The target was an ABM domain-containing protein from a Chloroflexota bacterium.

Target sequence: MYIVIRSYDLIPGTREEFIQRVQERLVPLLNHVPGFRAFTLMEAGDNNVTFISTFNKFADAKASARLTQEWHTEHLNVFIQEYTRIAAGEVRVQQAWGVV

Starting minibinder, 94 residues: SEEEEEEEEAEEEVAEAFEEAGELDPDGEEIVKLAVGILRVFKRRAKRASPEGRARLARQLRADLRDVFVVYKIDDPDLFDRALSVLERRLRRR

Computed backbone of the complex, before any changes:
Amino acid sequence: MYIVIRSYDLIPGTREEFIQRVQERLVPLLNHVPGFRAFTLMEAGDNNVTFISTFNKFADAKASARLTQEWHTEHLNVFIQEYTRIAAGEVRVQQAWGVV
Amino acid sequence: SEEEEEEEEAEEEVAEAFEEAGELDPDGEEIVKLAVGILRVFKRRAKRASPEGRARLARQLRADLRDVFVVYKIDDPDLFDRALSVLERRLRRR
Repeated sequence: MYIVIRSYDLIPGTREEFIQRVQERLVPLLNHVPGFRAFTLMEAGDNNVTFISTFNKFADAKASARLTQEWHTEHLNVFIQEYTRIAAGEVRVQQAWGVV
Repeated sequence: SEEEEEEEEAEEEVAEAFEEAGELDPDGEEIVKLAVGILRVFKRRAKRASPEGRARLARQLRADLRDVFVVYKIDDPDLFDRALSVLERRLRRR
């Protein structure tokens, strides 16, 4: 299992439009990515958001980049004032509670 | 078309940087294509950008290229700088 974490500072006043575009356009695109498992967007500050994308394997995360990078650059990057962090790696420990 | 030729030239320059670094394996070939896709979007935007907008575009281009390197787990700062230099030169050409 492989996770990619991306955090962004957004241009002030654009947070709701950014979230709406992610929900309406990016999420459906990701559902077509083979091996895509989960996507979470969280608010992490006044104009900061964090994406967490989960994939079955490293190869699936690379396939996601091939399918979505140009779209991300075209349609989401316009809201981003600054990238604050990106991290990617294998999951070594995972625990979940509740129905799956 | 003229745009396709410019993209092929950019692709060849980035690929040469990867080849010289010993990173032009299948993953490197994918990154080269992603870098060209990033450049394509930013060239289109640069045509309409103000001076302040151009500074933002340069930061965003660097960040998108960094994102690709991190996702593919390429930890080669010299290769990143060379690839970035190719994209930045090509972005300035109008």

All structures and binding effects here were computed, not measured, and would need experiments to confirm them.

## Mutant 1: Y72Q

Y72Q gave a poorer predicted binder than the starting sequence. In the binder's third helix, Tyr72 had rested against target Lys62. Glutamine kept that contact and added a hydrogen bond to the lysine's backbone, but the binder's second helix changed partners. Its Asp27 replaced Glu30 in a salt bridge with target Arg66, and its Leu34 moved from target Ala65 to that arginine. The new bond apparently did not make up for the lost ring and the rearrangement.

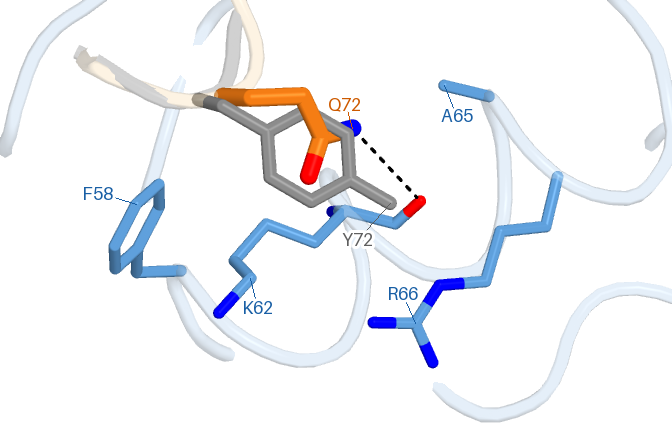
Y72Q is shown with the old side chain in gray, the new one in orange, and target Phe58, Lys62, Ala65 and Arg66 in blue. In every panel, a dashed line is a polar contact in that particular model; the description keeps to bonds found in a majority of the models.

## Mutant 2: Q60L

The Q60L mutant was a better predicted binder and became the parent sequence. Gln60, in the binder's third helix, had hydrogen bonded to target Asn77 and the backbone of Ile80. Leucine gave up those bonds and lay against target Asn77, Ile80 and Tyr83, while binder Arg56 took over the backbone hydrogen bonds. The gain may have come from covering a partly hydrophobic patch while its backbone groups still had a polar partner.

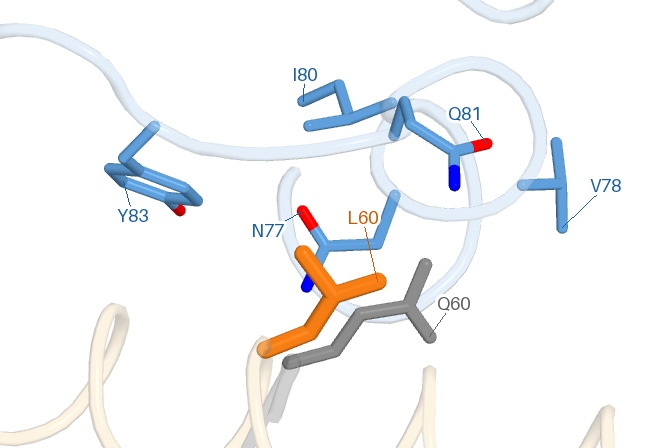
Q60L is shown with target Asn77, Val78, Ile80, Gln81 and Tyr83.

## Mutant 3: R66L

R66L left predicted binding about the same and was not kept. The binder's Arg66, in its third helix, had only grazed target Ile86. Leucine made fuller hydrophobic contact there, and binder Lys73 gained a salt bridge with target Glu90. The contacts did not explain why these additions brought no benefit.

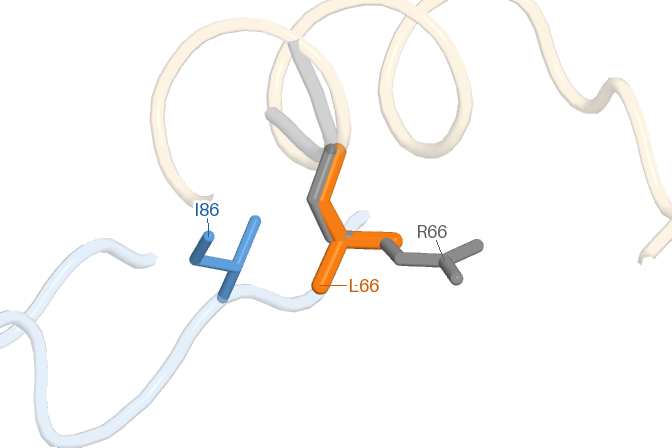
The binder's R66L change is shown beside target Ile86.

## Mutant 4: V68T

With V68T, the design was a comparable predicted binder, and the parent sequence stood. Val68, in the binder's third helix, had leaned on target Gln69, whereas the similarly shaped but more polar threonine hardly reached it. A snug fit at this spot therefore seemed dispensable.

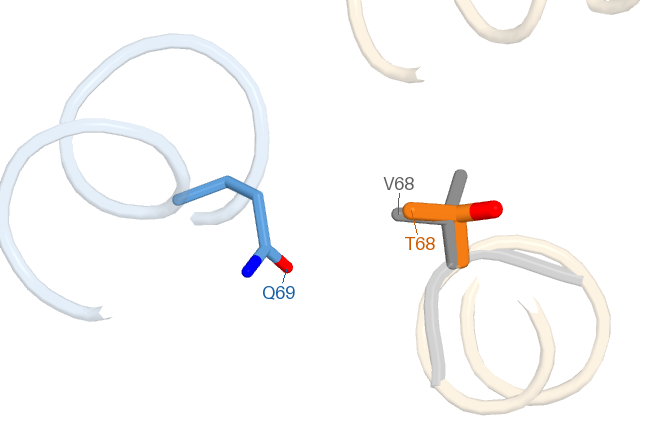
V68T is shown next to target Gln69.

## Mutant 5: F42L/R45H

F42L/R45H produced a better predicted binder, and both changes were carried forward. In the binder's second helix, Leu42 sat against target Thr73 as the phenylalanine had. Binder Arg45 had hydrogen bonded to the backbone of target Glu74, while histidine bonded to that glutamate's side chain and also rested against it. The more compact residues may have fitted this stretch of target helix better, but neither was tested alone, so the credit could not be divided.

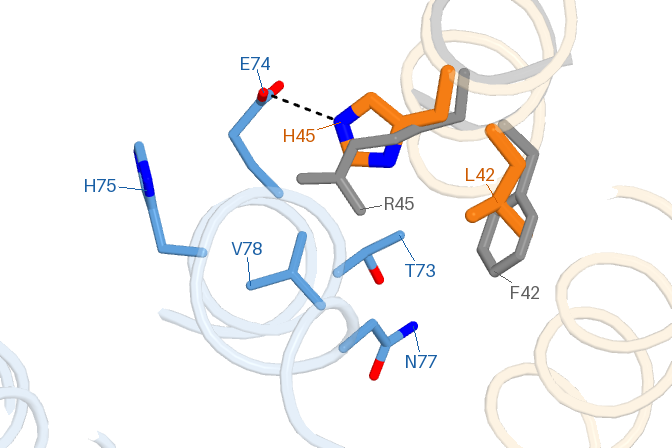
F42L and R45H are shown with target Thr73, Glu74, His75, Asn77 and Val78.

## Mutant 6: E29R

E29R made neither a better nor a poorer predicted binder and was set aside. Position 29, in the binder's second helix, had no lasting contact with the target as either glutamate or arginine, which probably explained why reversing its charge mattered so little.

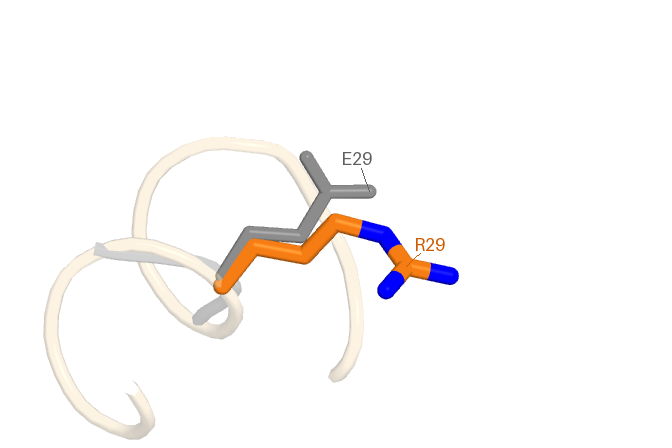
E29R is shown with no target residue near enough to draw.

## Mutant 7: D67N/K73L

The D67N/K73L mutant was a poorer predicted binder than the parent sequence. Asp67, in the binder's third helix, had formed a salt bridge with target Arg6. Neutral asparagine instead hydrogen bonded to target Arg6 and Gln69 and lost touch with Tyr83. In the binder's following loop, Leu73 met target Tyr2 and Phe58 just as lysine had.

Elsewhere, target Gln69 gained a hydrogen bond with binder Asp64 but lost contact with binder Leu34, and the backbone hydrogen bond between binder Val71 and target Tyr2 disappeared. These wider losses may have contributed, though neither change could be blamed alone.

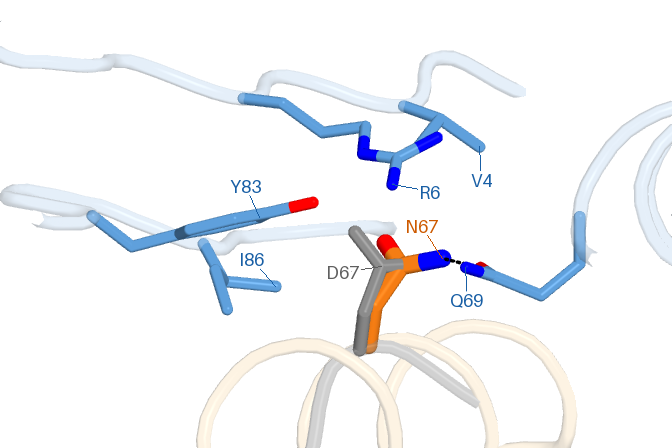
D67N is shown with target Val4, Arg6, Gln69, Tyr83 and Ile86.

## Mutant 8: D67S

D67S yielded about as good a predicted binder as the parent sequence, which was retained. Serine replaced the salt bridge to target Arg6 with a hydrogen bond, stayed against target Ile86 and no longer reached Tyr83. Binder position 67 thus did not appear to need a negative charge, even facing an arginine.

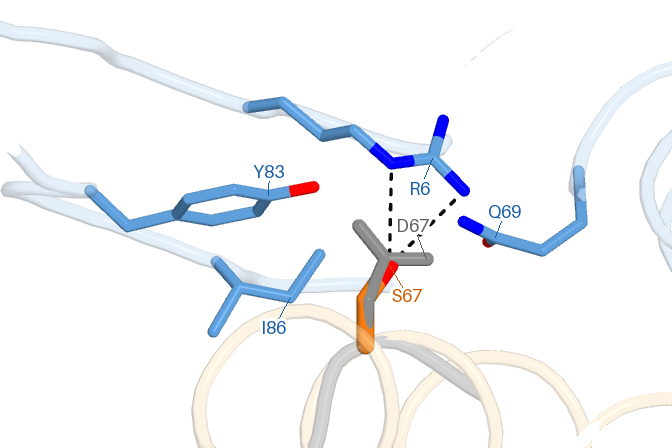
D67S is shown with target Arg6, Gln69, Tyr83 and Ile86.

## Mutant 9: D27F/V71L

D27F/V71L resulted in a far poorer predicted binder and was dropped. Asp27, in the binder's second helix, had formed a salt bridge with target Lys62. Val71, in its third, had nestled against target Val4 and Ala61 and made a backbone hydrogen bond to Tyr2. The mutant could not be placed reliably on the target, so its contacts were unknown. Phenylalanine removed a complementary charge, and leucine may have crowded a site suited to valine; either or both could have been responsible.

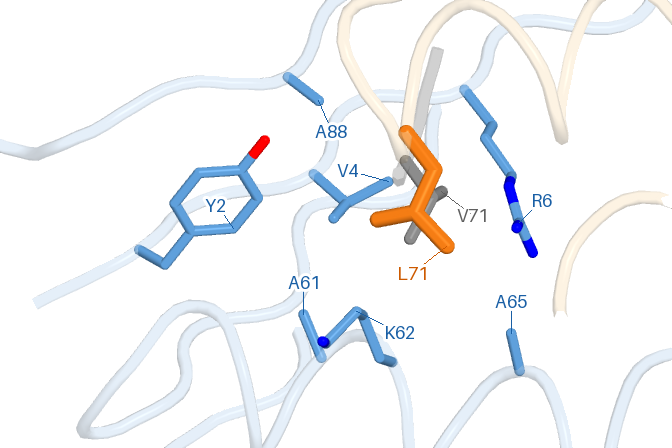
V71L is shown with target residues including Tyr2, Val4, Ala61 and Lys62.

## Mutant 10: V70I

Predicted binding was essentially unchanged by V70I, so valine stayed. From the binder's third helix, both residues covered Ile86, Ala87 and Ala88 on a target strand. The patch seemed to accommodate a slightly larger β-branched side chain without rewarding it.

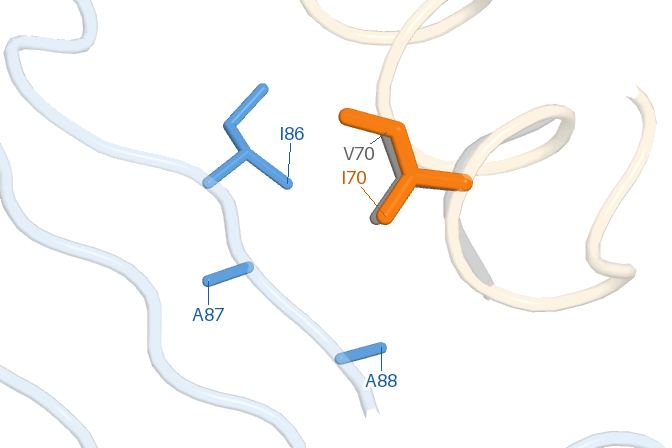
V70I is shown against target Ile86, Ala87 and Ala88.

## Mutant 11: A63G/D67S

A better predicted binder came from A63G/D67S, which became the parent sequence. Ala63, in the binder's third helix, had touched target Tyr83, while glycine only brushed Tyr83 and Ile86. Binder Ser67 hydrogen bonded to target Arg6 and contacted both Tyr83 and Ile86, and binder Arg56 gained contact with target Gln81.

Because D67S alone had made no difference in the same background, the gain appeared to require A63G, by itself or together with serine. Removing the methyl group may have let the helix settle so that serine could reach target Tyr83.

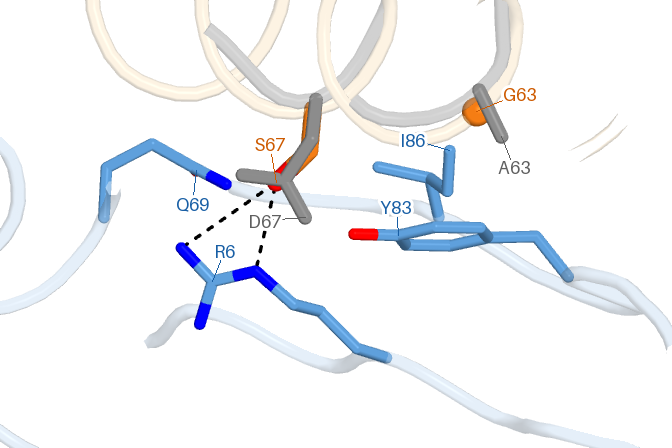
A63G and D67S are shown with target Arg6, Gln69, Tyr83 and Ile86.

## Mutant 12: V70L/Y72F

V70L/Y72F was a poorer predicted binder, and neither change was kept. Binder Leu70 held on to target Ile86 but lost the contacts valine had made with Ala87 and Ala88. Binder Phe72 still lay along target Lys62, while binder Ser67 parted from target Tyr83. Leucine may have followed the strand less well than β-branched valine or isoleucine, although the missing tyrosine hydroxyl could also have mattered.

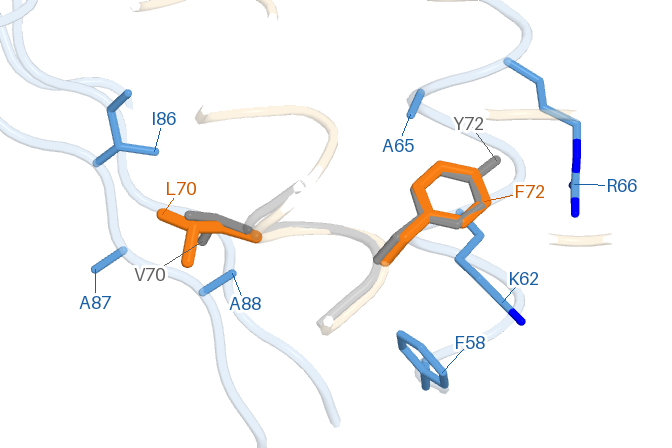
V70L and Y72F are shown with target residues including Lys62, Ile86, Ala87 and Ala88.

## Mutant 13: E30T/R40L

With E30T/R40L, the design became a far poorer predicted binder, so the parent sequence stood. In the binder's second helix, Glu30 had formed a salt bridge with target Arg66, and Arg40 another with target Glu70. Threonine still touched the arginine but could not pair with its charge, and leucine made no lasting target contact. Binder Asp27 also lost its salt bridge to target Lys62, and binder Leu34 left target Ala65, although binder Leu60 gained contact with target Tyr83. Together, these shifts suggested that complementary charges held the second helix in place.

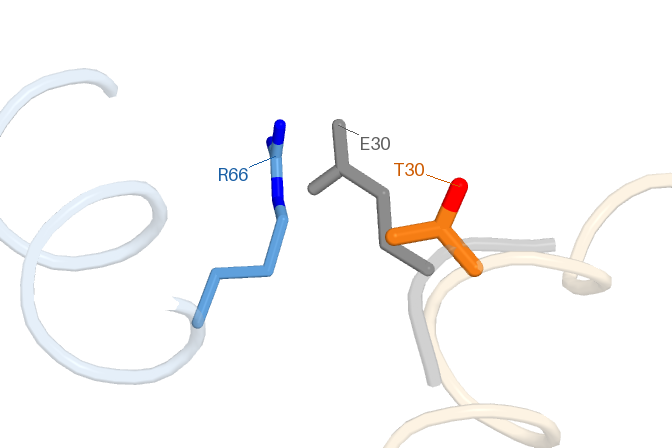
E30T is shown beside target Arg66.

## Mutant 14: S50D

The S50D mutant was on a par with the parent sequence as a predicted binder and was not adopted. Position 50 lay in a binder loop where neither serine nor aspartate consistently met the target, so the added charge probably had little to act on.

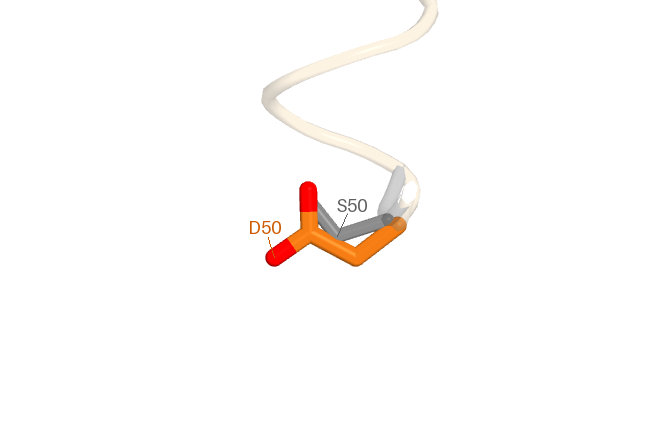
S50D is shown with no target residue close enough to appear.

## Mutant 15: E19R/V71T

E19R/V71T made no clear difference to predicted binding and was not kept. Position 19, in the binder's first helix, had no stable target contact before or after. Binder Thr71 preserved the backbone hydrogen bond to target Tyr2 and the contact with Ala61, but lost target Val4. Binder Ser67 also lost its hydrogen bond to target Arg6. Threonine's valine-like shape may have preserved enough of the fit to make these losses tolerable.

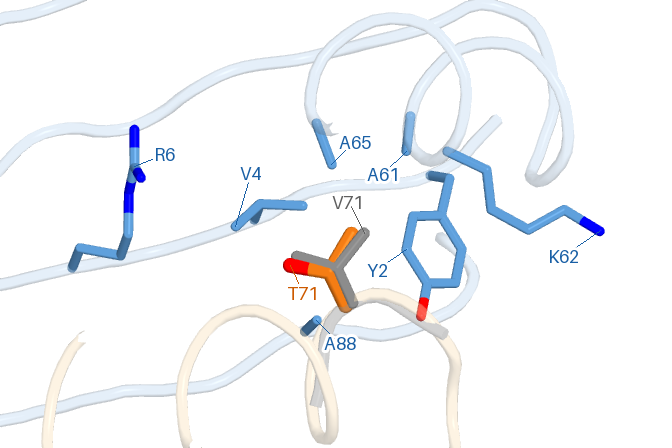
V71T is shown with target residues including Tyr2, Val4, Arg6 and Ala61.

## Mutant 16: E29R/V71T

E29R/V71T gave an equivalent predicted binder, leaving the parent sequence in place. Binder Arg29 again found no steady partner, and binder Thr71 again kept target Tyr2 and Ala61 while losing Val4. This supported the inference that position 71 could accept some polarity if its size and branching were maintained.

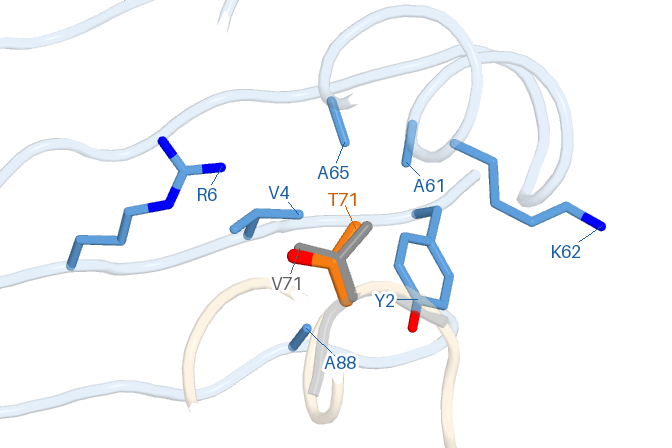
V71T is shown among target Tyr2, Val4, Arg6, Ala61, Lys62, Ala65 and Ala88.

## Mutant 17: L60Q/S67D

L60Q/S67D, which restored two starting residues, made a poorer predicted binder and was discarded. Binder Gln60 regained hydrogen bonds to the backbone of target Asn77 and Ile80 but lacked leucine's hydrophobic contact with Ile80. Binder Asp67 re-formed its salt bridge with target Arg6. The result agreed with the earlier gain from Q60L, though the share of each reversal was unresolved. Restoring polar bonds had not meant stronger predicted binding.

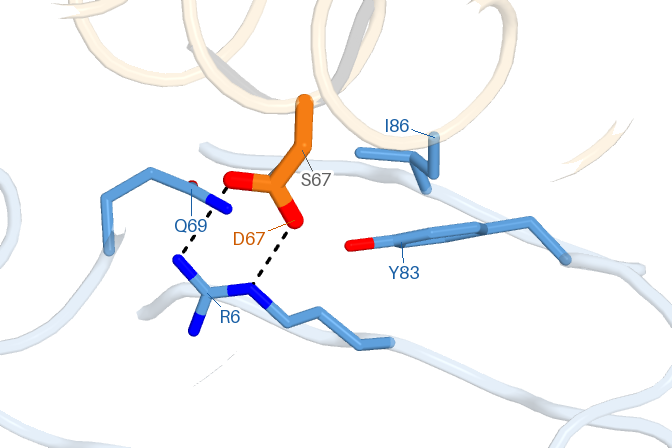
S67D is shown with target Arg6, Gln69, Tyr83 and Ile86.

## Mutant 18: I31V/A58L

I31V/A58L was a similar predicted binder to the parent sequence and was not carried forward. Positions 31 and 58, in the binder's second and third helices, made no persistent target contact in either form, which probably accounted for the flat result.

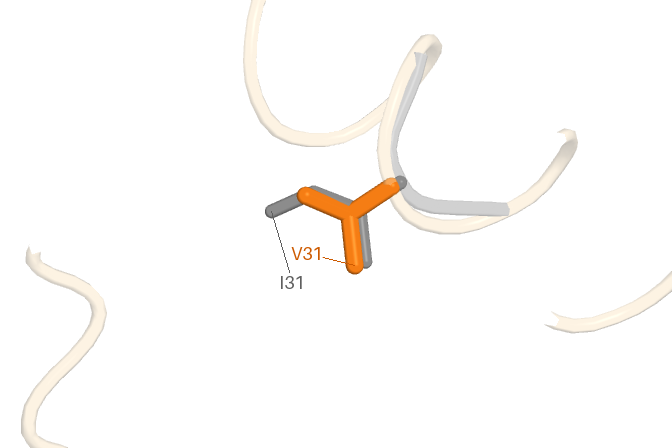
I31V is shown with no target residue within drawing range.

## The final design and what the target favors

The best design combined F42L/R45H/Q60L/A63G/D67S. It was a far better predicted binder than the starting sequence, and its interface was modelled with confidence.

Final sequence: SEEEEEEEEAEEEVAEAFEEAGELDPDGEEIVKLAVGILRVLKRHAKRASPEGRARLARLLRGDLRSVFVVYKIDDPDLFDRALSVLERRLRRR

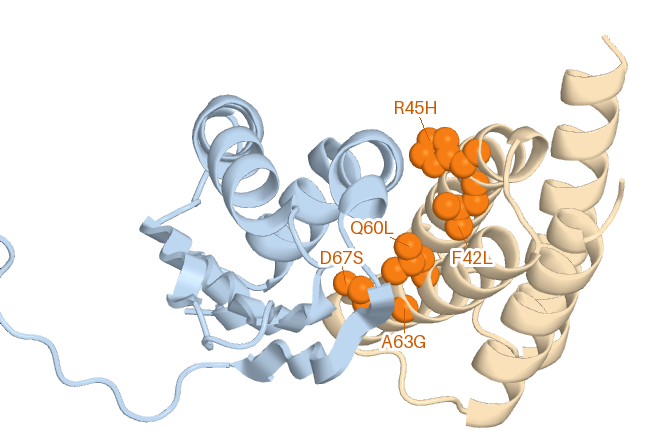
The whole final complex is shown with the target in pale blue, the binder in pale orange, and side chains that differ from the start as orange spheres.

Along the binder's second helix, the predictions favored charges complementary to the target's: binder Asp27, Glu30, Arg40 and Arg44 paired with target Lys62, Arg66, Glu70 and Glu74, respectively. Binder Leu34, Ile38 and Val41 supplied nonpolar contact among them, and Leu42 with His45 was preferred as a pair opposite target Thr73 and Glu74.

In the third helix, they favored hydrophobic leucine at position 60 against target Asn77 and Ile80, with binder Arg56 bonding to the nearby backbone and binder Asp64 to target Thr73, Asn77 and Tyr83. Small residues, glycine at 63 together with serine at 67, suited the surface around target Tyr83. Binder position 70 accepted valine or isoleucine, position 71 valine or threonine, and no replacement improved on Tyr72 against target Lys62.

The predictions argued against stripping the second helix of its salt bridges, placing leucine at binder position 70 or 71, replacing binder Tyr72, and combining D67N with K73L. Apart from Y72Q, these warnings all rested on paired changes. Changes at positions that did not touch the target offered no predicted gain.